The face of the target considered here, a PaaI family thioesterase from Burkholderiaceae, sets a mixed chemical problem. Enzymes of this class hydrolyse thioesters. At its centre runs a short strand, L6 to L9, with greasy side chains and backbone groups free to pair with another strand. Around it lie the acidic residues E11, D13, E59 and D60, and beyond them the nonpolar surfaces of M18, V64, I65 and M113. A binder must therefore satisfy backbone, charge and grease within one small footprint.

Target sequence: MTADTLSILPETDDPTGMAPVPPGYTNLESGGAYFRALGPLYQRRAGDGSIVIAVRVNEDHANVIGVAHGGMLLTFADSAMGLNVHISTSGERMKQSAVTTTLSSEFLSAARMGEWLEAHTRIRRRGKRMMFVDCTLKVGEREVLHASGTFLPI

The starting design is a minibinder with a helix and a four-stranded sheet. Its first strand lines up against the target's L6 to L9 strand, its first helix covers T5, L6 and I8, and its other strands reach towards E59, M113 and the loop from V64 to G66.

Starting binder sequence: SEVLDYLEELASVMHREGGFKLYARLKGSAWIVYIVNEEGIVANQRIIYDRSSDTHIVFLSVLNEGLAELIKRVAREVASKFPRFRLIVMD

Predicted structure:
Amino acid sequence: MTADTLSILPETDDPTGMAPVPPGYTNLESGGAYFRALGPLYQRRAGDGSIVIAVRVNEDHANVIGVAHGGMLLTFADSAMGLNVHISTSGERMKQSAVTTTLSSEFLSAARMGEWLEAHTRIRRRGKRMMFVDCTLKVGEREVLHASGTFLPI
Amino acid sequence: SEVLDYLEELASVMHREGGFKLYARLKGSAWIVYIVNEEGIVANQRIIYDRSSDTHIVFLSVLNEGLAELIKRVAREVASKFPRFRLIVMD
């Protein structure tokens, strides 16, 4: 083994090379520019047909004490829910735009720099004029944030 | 610099004791250090210079519970070699 034990990275370098992307994930290139600015972002399909969105928490996500900023977590959850409202119950894409009309959350624990953060979304109800959605942000089995929201199809 | 001397020693001891590699970046006025093994990032350090005490404050977060005792022991050992560095464990 070549012993390259310390690497000094440029300030603007992308941190994604430090750790492997977990199995099953591919890059996520969709979503609005604000969401994509949290990137690099990843996705995988869950067994229920939903899309799990993931990011490796880095220093650009962090607040002054070094953990993911509450606003970043809310953006991540809202965006994960928004991407999932385009998926039918059968897992097929739907041509439907939607906007967030309500968003509430509970901050349960910190997400620390270096951790792999996943957003798990569940559509609770697809109404004609409103969709009810839940999202749980997790690191492994530890819950970081729970969000619930309503979305208006447009 | 004295932060680079610290990082070199930390990397050496972390590698010897646990096979870890370190990735470090200066972002703004803080150093961000990731401690990594084959499974991923297992700890980080954030290093901030405190002008009032003329010391570097090192905040250690251990992400892997199974490695916490080892990582904390090594971090304390290395910090003890550098009088202008003070370690704070965030757990």
């Amino acid at each position: 083994m070549t012993a390259d034990t310390l690497s000094i990275l440029p300030e603007t370098d992308d941190p994604t090379g430090m750790a492997p992307v977990p199995p099953g994930y591919t890059n996520l290139e969709s979503g609005g520019a604000y969401f994509r600015a949290l990137g690099p972002l990843y996705q995988r399909r869950a067994g229920d047909g939903s899309i799990v969105i993931a990011v490796r928490v880095n220093e650009d996500h962090a607040n002054v004490i070094g953990v993911a900023h509450g606003g970043m977590l809310l953006t991540f959850a809202d965006s994960a829910m928004g991407l999932n409202v385009h998926i039918s119950t059968s897992g097929e894409r739907m041509k439907q735009s939607a906007v967030t009309t309500t968003l509430s959350s509970e901050f349960l624990s910190a997400a620390r720099m270096g951790e792999w953060l996943e957003a798990h979304t569940r559509i609770r109800r697809r109404g004609k004029r409103m969709m009810f959605v839940d999202c749980t942000l997790k690191v492994g089995e530890r819950e970081v944030l729970h969000a619930s929201g309503t979305f208006l199809p447009i | 610099s004295e932060v680079l001397d610290y990082l070199e020693e930390l990397a050496s001891v972390m590698h010897r004791e646990g096979g870890f590699k370190l990735y470090a970046r200066l972002k703004g006025s803080a150093w961000i250090v990731y401690i990594v093994n084959e499974e991923g990032i297992v700890a980080n350090q954030r290093i901030i210079y405190d002008r009032s005490s003329d010391t570097h404050i090192v905040f250690l977060s251990v992400l892997n519970e199974g490695l916490a005792e080892l990582i904390k022991r090594v971090a304390r050992e290395v910090a003890s070699k550098f009088p202008r560095f003070r370690l704070i464990v965030m757990d």

Every structure and every binding effect described below is a model's prediction, not a laboratory result, and whether any of these designs really binds is unknown. Each variant is compared with the working design, the best found up to that point.

Variant 1: A24I and G28N

A24I and G28N, compared with the working design, were predicted to reduce affinity for the target sharply, so neither was kept. A24 sits in the binder's first strand, where its backbone hydrogen-bonds with the backbones of S7 and L9. I24 kept that pairing and added contact with L6 and I8, but L7 lost L6 and W31 lost I8. The larger side chain may have crowded its neighbours. G28, in the following loop, had only grazed E11, and N28 held no lasting contact.

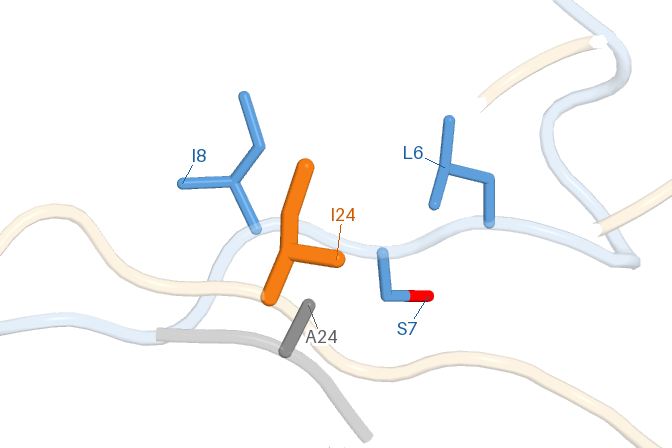
A24I beside the target's L6, S7 and I8, with the old side chain in gray, the new one in orange and the target's residues in blue. Only one of the repeated predictions is pictured each time, with dashes for its possible hydrogen bonds; the description keeps to bonds found in a majority of the models.

Variant 2: Y23F and R25V

With Y23F and R25V in place, the predicted interaction was essentially undisturbed; the working design stayed as it was. Both residues lie in the first strand. F23 touched the same S7, L9 and M18 as Y23, which suggests that the ring matters more here than its hydroxyl. R25 had made a salt bridge with E59 and side-chain hydrogen bonds to the backbones of P10 and D13. V25 kept only the contacts with L9 and E11, and the contacts do not explain why so large a loss cost so little.

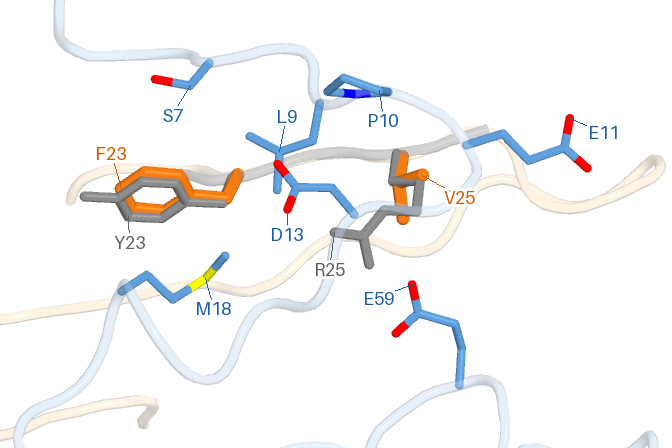
R25V and Y23F among the target's S7, L9, P10, E11, D13, M18 and E59.

Variant 3: E38M and R46W

Set against the working design, the E38M and R46W variant was predicted to bind more weakly, and it was set aside. E38, in a loop, had no lasting contact with the target, and neither did M38. R46, in the third strand, had used its side chain to hydrogen-bond the backbones of V64 and I65 while resting against G66. W46 left that loop and lay against M113 instead. Tryptophan's bulk may be a poor fit beside the loop.

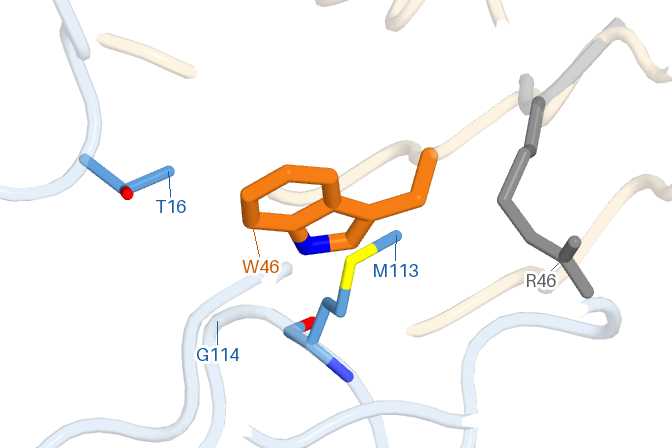
R46W near the target's T16, M113 and G114, with the old binder laid onto the new pose.

Variant 4: K27Y and Y34K

Under K27Y and Y34K, the binder's predicted affinity moved downward by a large margin, and both swaps were dropped. K27, at the end of the first strand, had lain against E11 and E59 and formed a salt bridge with D60. Y34, in the second strand, had touched M18, M113 and G114 and hydrogen-bonded E59. The model could not place the variant reliably, so its new contacts cannot be read. One likely factor is that K27Y removed a positive charge from an acidic patch, though the two effects cannot be separated.

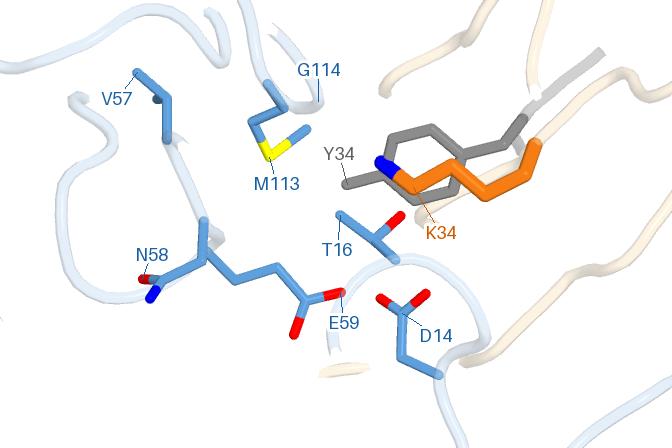
Y34K near the target's D14, T16, V57, N58, E59, M113 and G114.

Variant 5: A11F and L22A

Introducing A11F and L22A into the binder lowered its predicted affinity for the target, and the working design was unchanged. A11, in the helix, had touched T5 and L6, and F11 touched the same pair. L22, in the first strand, pairs through its backbone with the backbones of T5 and S7, and A22 preserved that. Elsewhere, L7 lost L6 and R25 lost its hydrogen bond to the backbone of P10, while I41 gained T16. Nothing in these contacts says which swap did the harm.

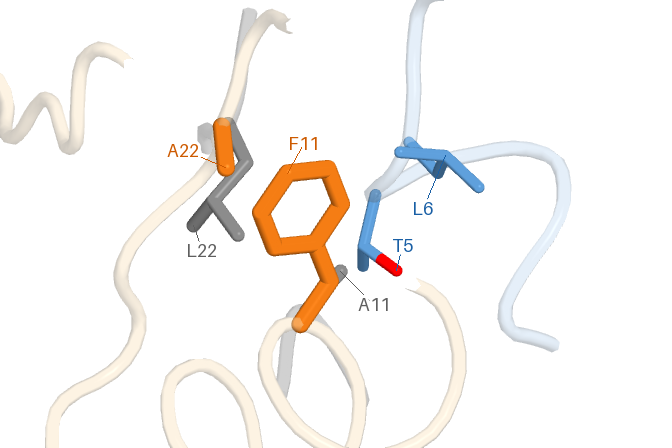
L22A and A11F beside the target's T5 and L6.

Variant 6: K21F and L22I

The K21F and L22I change seemed to hurt in the model's prediction, and it was not carried forward. K21, at the start of the first strand, had only brushed D4 and T5, whereas F21 lay firmly against both. I22 kept the backbone pairing with T5 and S7 and added contact with L6. The one loss was between I32 and M113. The contacts improved locally while the prediction worsened, so they do not account for the result.

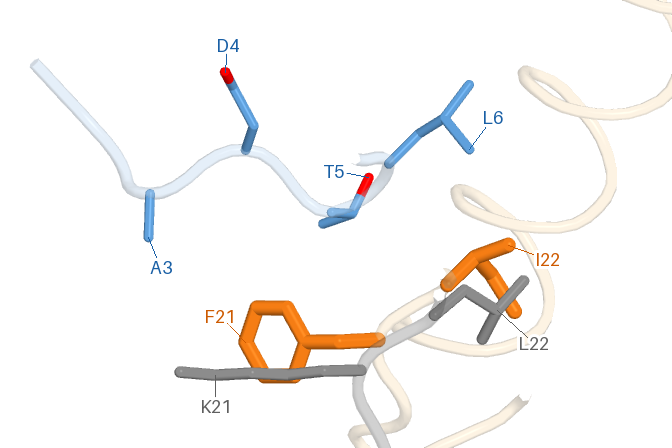
L22I and K21F near the target's A3, D4, T5 and L6.

Variant 7: E39L and N44D

E39L and N44D, compared with the working design, were predicted to reduce affinity for the target by a wide margin, so the working design stood. E39, in a loop, had merely grazed P20. N44, in the third strand, had touched M113 and used its side chain to hydrogen-bond that residue's backbone. The variant's pose was too uncertain to show what replaced these contacts. N44D puts a negative charge where a neutral amide had been, which may have disturbed the bond, but E39L cannot be excluded as a cause.

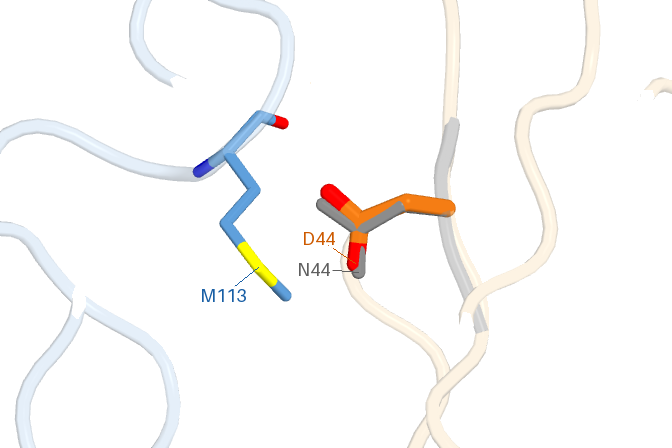
N44D beside the target's M113, with the variant laid onto the earlier design's pose.

Variant 8: L4K and L22F

With L4K and L22F introduced, the interaction was predicted to be about as strong as before, and the working design was retained. L4, in the helix, had lain against I8, and K4 still did, perhaps because lysine's chain is long and largely nonpolar. F22 kept the backbone pairing with T5 and S7 and gained L6. Y34 and I41 both gained T16, while Y23 lost L9, I32 lost M113 and R25 lost its bond to the backbone of P10.

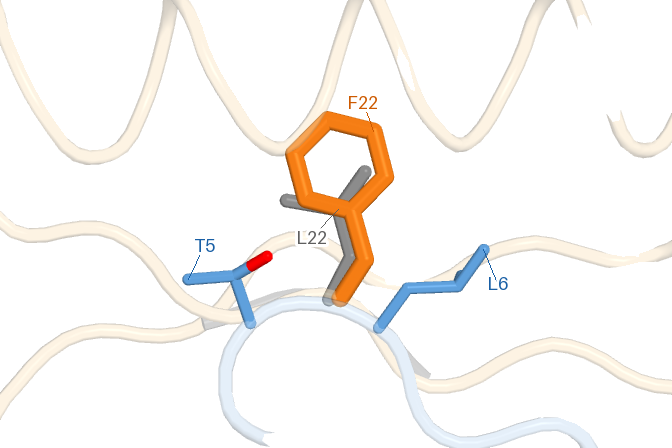
L22F beside the target's T5 and L6.

Variant 9: I32A and V36T

Set against the working design, the I32A and V36T variant was predicted to bind more tightly, and both swaps were carried forward. Both positions are in the second strand. I32 had touched E59 and M113; A32 kept E59 but gave up M113. T36 grazed M18 just as V36 had. Around them, Y34 gained a hydrogen bond to the backbone of E59, and K27 gained contact with D60. The smaller alanine may have relieved crowding near E59, although V36T could also have contributed.

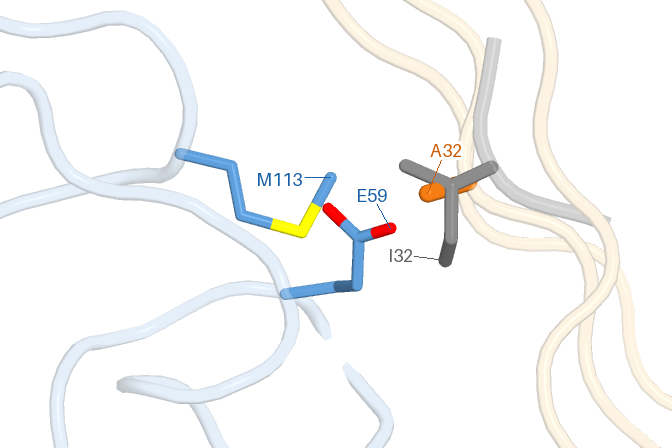
I32A beside the target's E59 and M113.

Variant 10: E39P and R46Y

Under E39P and R46Y, the predicted affinity of the binder did not move appreciably, and the working design, now carrying A32 and T36, was kept. P39 grazed A19 and P20, much as E39 had grazed P20. R46 had hydrogen-bonded the backbone of V64 and touched V64, I65 and M113. Y46 lost the bond but stayed against I65, G66 and M113. Tyrosine, smaller than the tryptophan tried earlier, may fit beside this loop more easily.

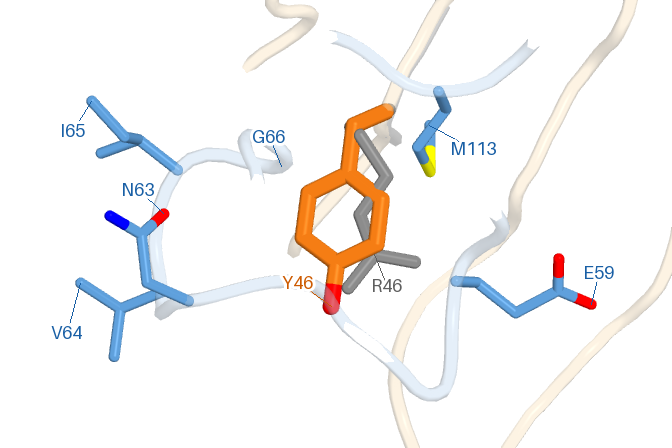
R46Y near the target's E59, N63, V64, I65, G66 and M113.

Variant 11: Y23L and Q45M

Introducing Y23L and Q45M into the binder lowered its predicted affinity for the target greatly, and neither was adopted. Y23 had spanned S7, L9 and M18. L23 held L9 and picked up P15, but lost S7 and M18. Q45, in the third strand, had only grazed M113, and M45 did not keep even that. The loss of the aromatic ring is a plausible cause, since F23 had been tolerated. W31 also lost I8, and K27 lost its contact with D60.

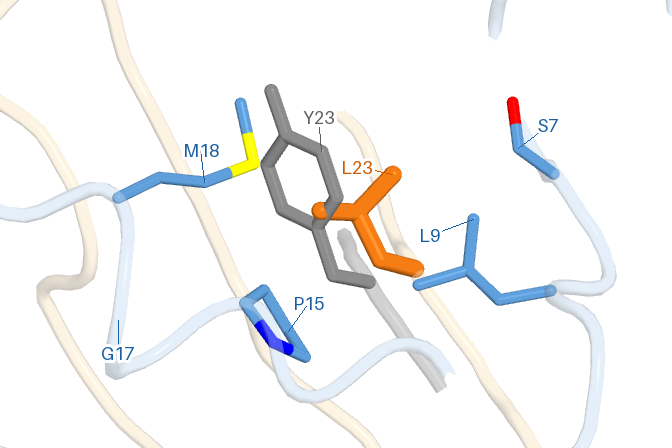
Y23L near the target's S7, L9, P15, G17 and M18.

Variant 12: L4S and V62L

The L4S and V62L change seemed to hurt badly in the model's prediction, and the working design remained in place. L4 had rested on I8, but S4 had no lasting contact with the target. V62, in the fourth strand, only skimmed R112, and L62 did the same. Serine is short and polar, so it probably could not cover I8 as leucine, or the longer lysine, had done. Y34 also lost its hydrogen bond to the backbone of E59.

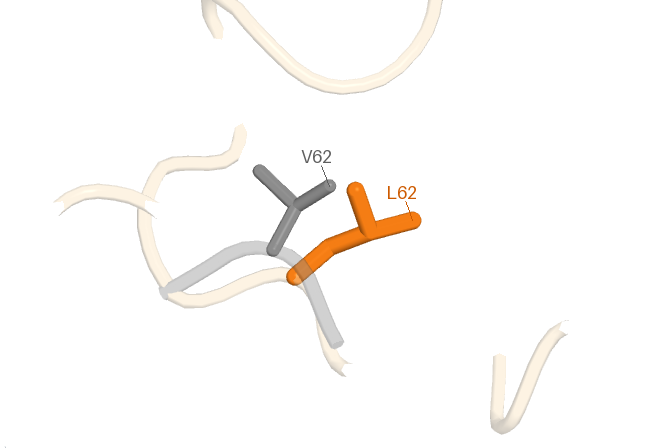
V62L in the binder's fourth strand, with no target residue close enough to be drawn.

Variant 13: L7F and I41Q

L7F and I41Q, compared with the working design, were predicted to reduce affinity for the target severely, and both were left out. F7, in the helix, kept L6 and added I8. I41, in the third strand, had covered M18, A19 and G114, whereas Q41 only skimmed G114. A polar side chain is likely a poor partner for that nonpolar patch, though L7F was present too. A11 lost T5, K27 lost E11, and Y34 lost its bond to the backbone of E59.

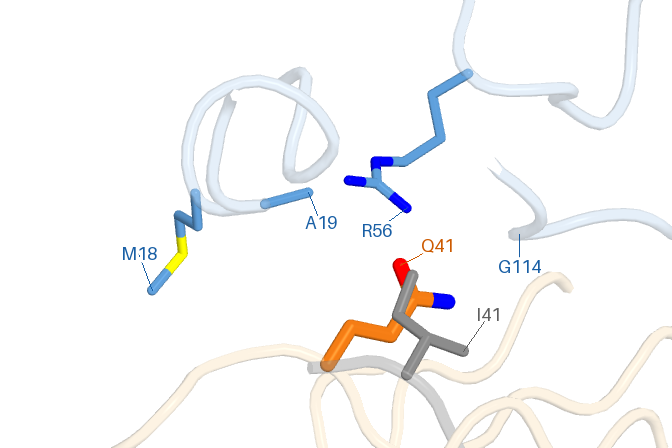
I41Q near the target's M18, A19, R56 and G114.

Variant 14: Y23E and F59M

With Y23E and F59M in place, the interaction was predicted to be undermined, and the working design was not altered. E23 kept M18 but lost S7 and L9. F59, in the fourth strand, had lain against I65; M59 only grazed V64. Replacing an aromatic ring with a charged chain probably suits this greasy stretch badly, but F59M may share the blame. R25 also lost its hydrogen bond to the backbone of D13.

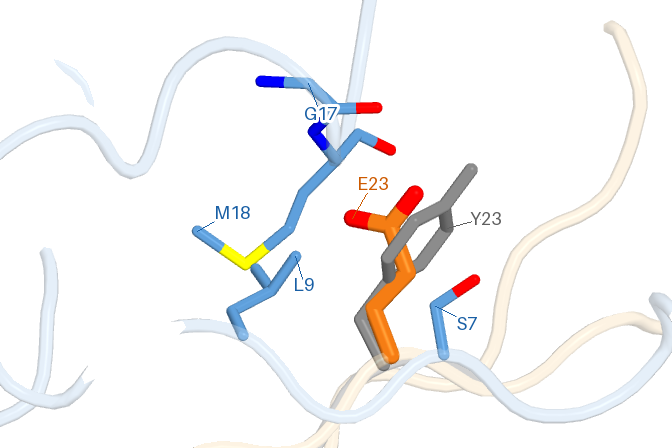
Y23E near the target's S7, L9, G17 and M18.

Variant 15: E8D and R25Y

Set against the working design, the E8D and R25Y variant was predicted to bind far more weakly, and it was rejected. E8, in the helix, had skimmed L6, and D8 skimmed T2 and L6. Y25 touched L9, P15 and E59 but lost R25's salt bridge with E59 and its bond to the backbone of D13. Lost charge alone is a poor explanation, because V25 had been tolerated; tyrosine's bulk may matter more.

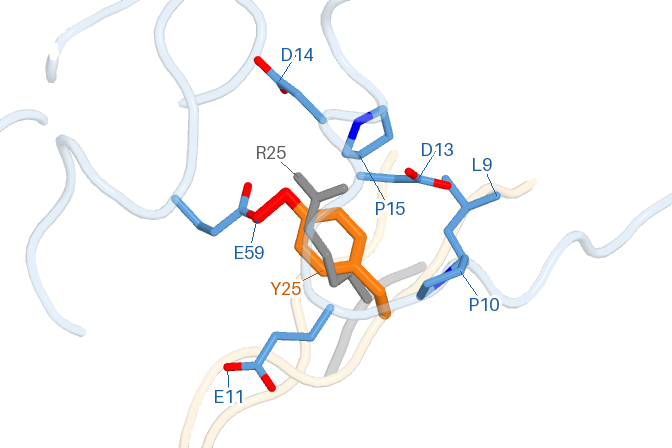
R25Y among the target's L9, P10, E11, D13, D14, P15 and E59.

Variant 16: E8D and Y34F

Under E8D and Y34F, the binder's predicted affinity moved steeply downward, and the working design was left alone. D8 skimmed L6 as E8 had. Y34 had hydrogen-bonded both the side chain and the backbone of E59; F34 lost both bonds, shifting to P15, T16 and M113. R46 gained a salt bridge with E59, evidently without making up the difference. The missing hydroxyl is the simplest explanation, but E8D was present here too.

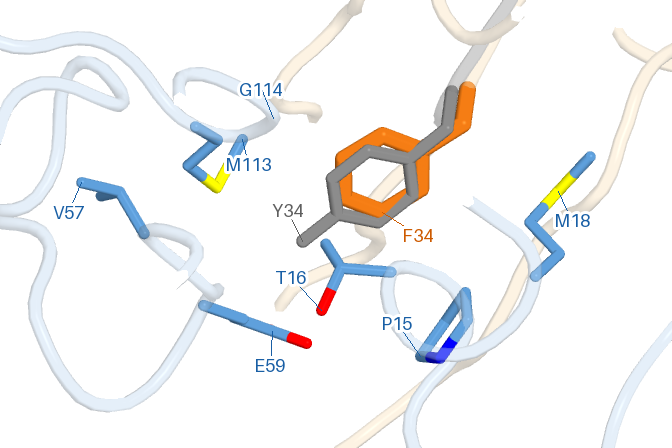
Y34F near the target's P15, T16, M18, V57, E59, M113 and G114.

Variant 17: L26F and F59I

Introducing L26F and F59I into the binder raised its predicted affinity for the target, and both swaps joined the working design. L26, in the first strand, had only skimmed E11, and F26 did likewise. I59 stayed against I65, as F59 had and M59 had not. R25 gained contact with E59, T36 with M18, and I41 with T16. A compact nonpolar side chain may suit position 59, though L26F could have helped.

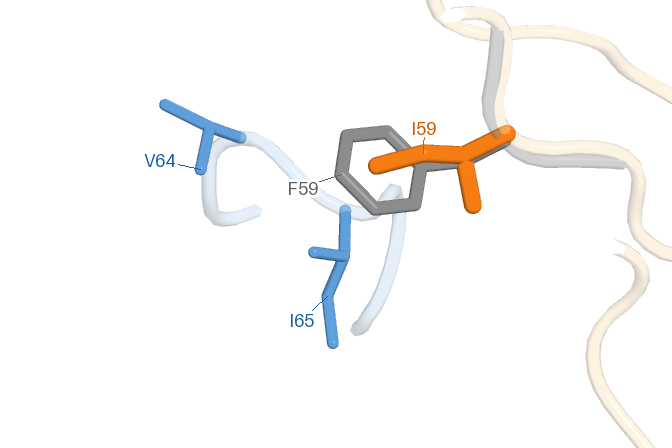
F59I beside the target's V64 and I65.

Variant 18: L22Y and R25Y

The L22Y and R25Y change seemed to hurt greatly in the model's prediction, and the working design was kept. Y22 preserved the backbone pairing with T5 and S7 and added L6. R25 had by now formed salt bridges with E59 and D60 and side-chain bonds to the backbones of E11 and D13. Y25 retained L9 and a hydrogen bond to E59, but little else. Bulk at position 25 again looks unfavourable, although L22Y cannot be cleared.

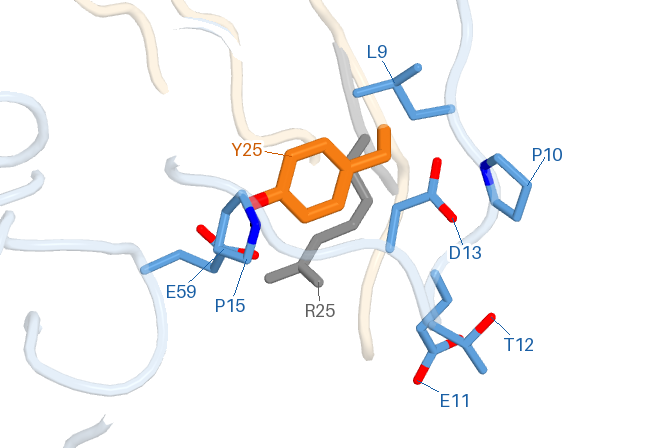
R25Y among the target's L9, P10, E11, T12, D13, P15 and E59.

The best design overall was therefore the one reached with L26F and F59I, which also carries I32A and V36T. It was predicted to bind far better than the starting design.

Final binder sequence: SEVLDYLEELASVMHREGGFKLYARFKGSAWAVYITNEEGIVANQRIIYDRSSDTHIVILSVLNEGLAELIKRVAREVASKFPRFRLIVMD

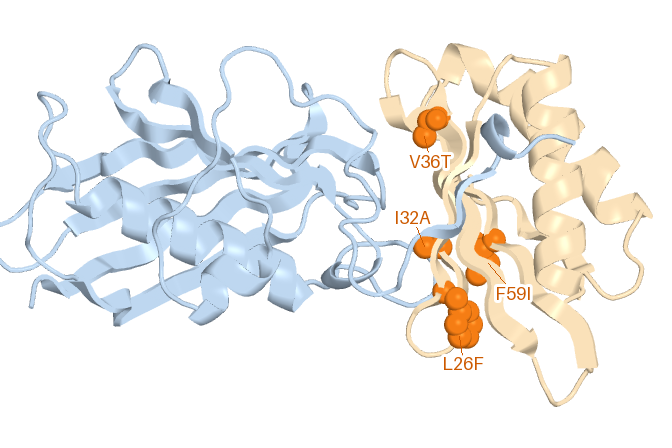
The whole final complex, with the target in pale blue, the binder in pale orange and the side chains that differ from the start as orange spheres.

What this target wants from a binder

The predictions favor a first strand that pairs, through the backbones of L22 and A24, with T5, S7 and L9 of the target. Pairing is not enough, since several poor variants kept it. Position 24 seems to want a small side chain, and position 23 an aromatic one: phenylalanine held level, while leucine and glutamate did worse, each alongside another swap.

Next to E59, a tyrosine at position 34 looks valuable for both its ring and its hydroxyl, and K27 suits the acidic surroundings. Position 25 is less clear: arginine makes many contacts, valine was tolerated, and tyrosine fared badly twice in mixed variants. Alanine at position 32 belonged to an improvement, as did isoleucine at position 59, where methionine did not help.

The outer contacts favor a long, largely nonpolar chain at position 4 to cover I8, a nonpolar one at position 41 for M18 and A19, and asparagine at position 44 for the backbone of M113. At position 46, arginine and tyrosine were predicted to be equivalent, and tryptophan worse.

The things to avoid are a short polar residue over I8, a polar one against M18 and A19, added bulk at position 24, and added negative charge near M113. Nearly all of these lessons come from paired swaps, so each is a lead to test one change at a time.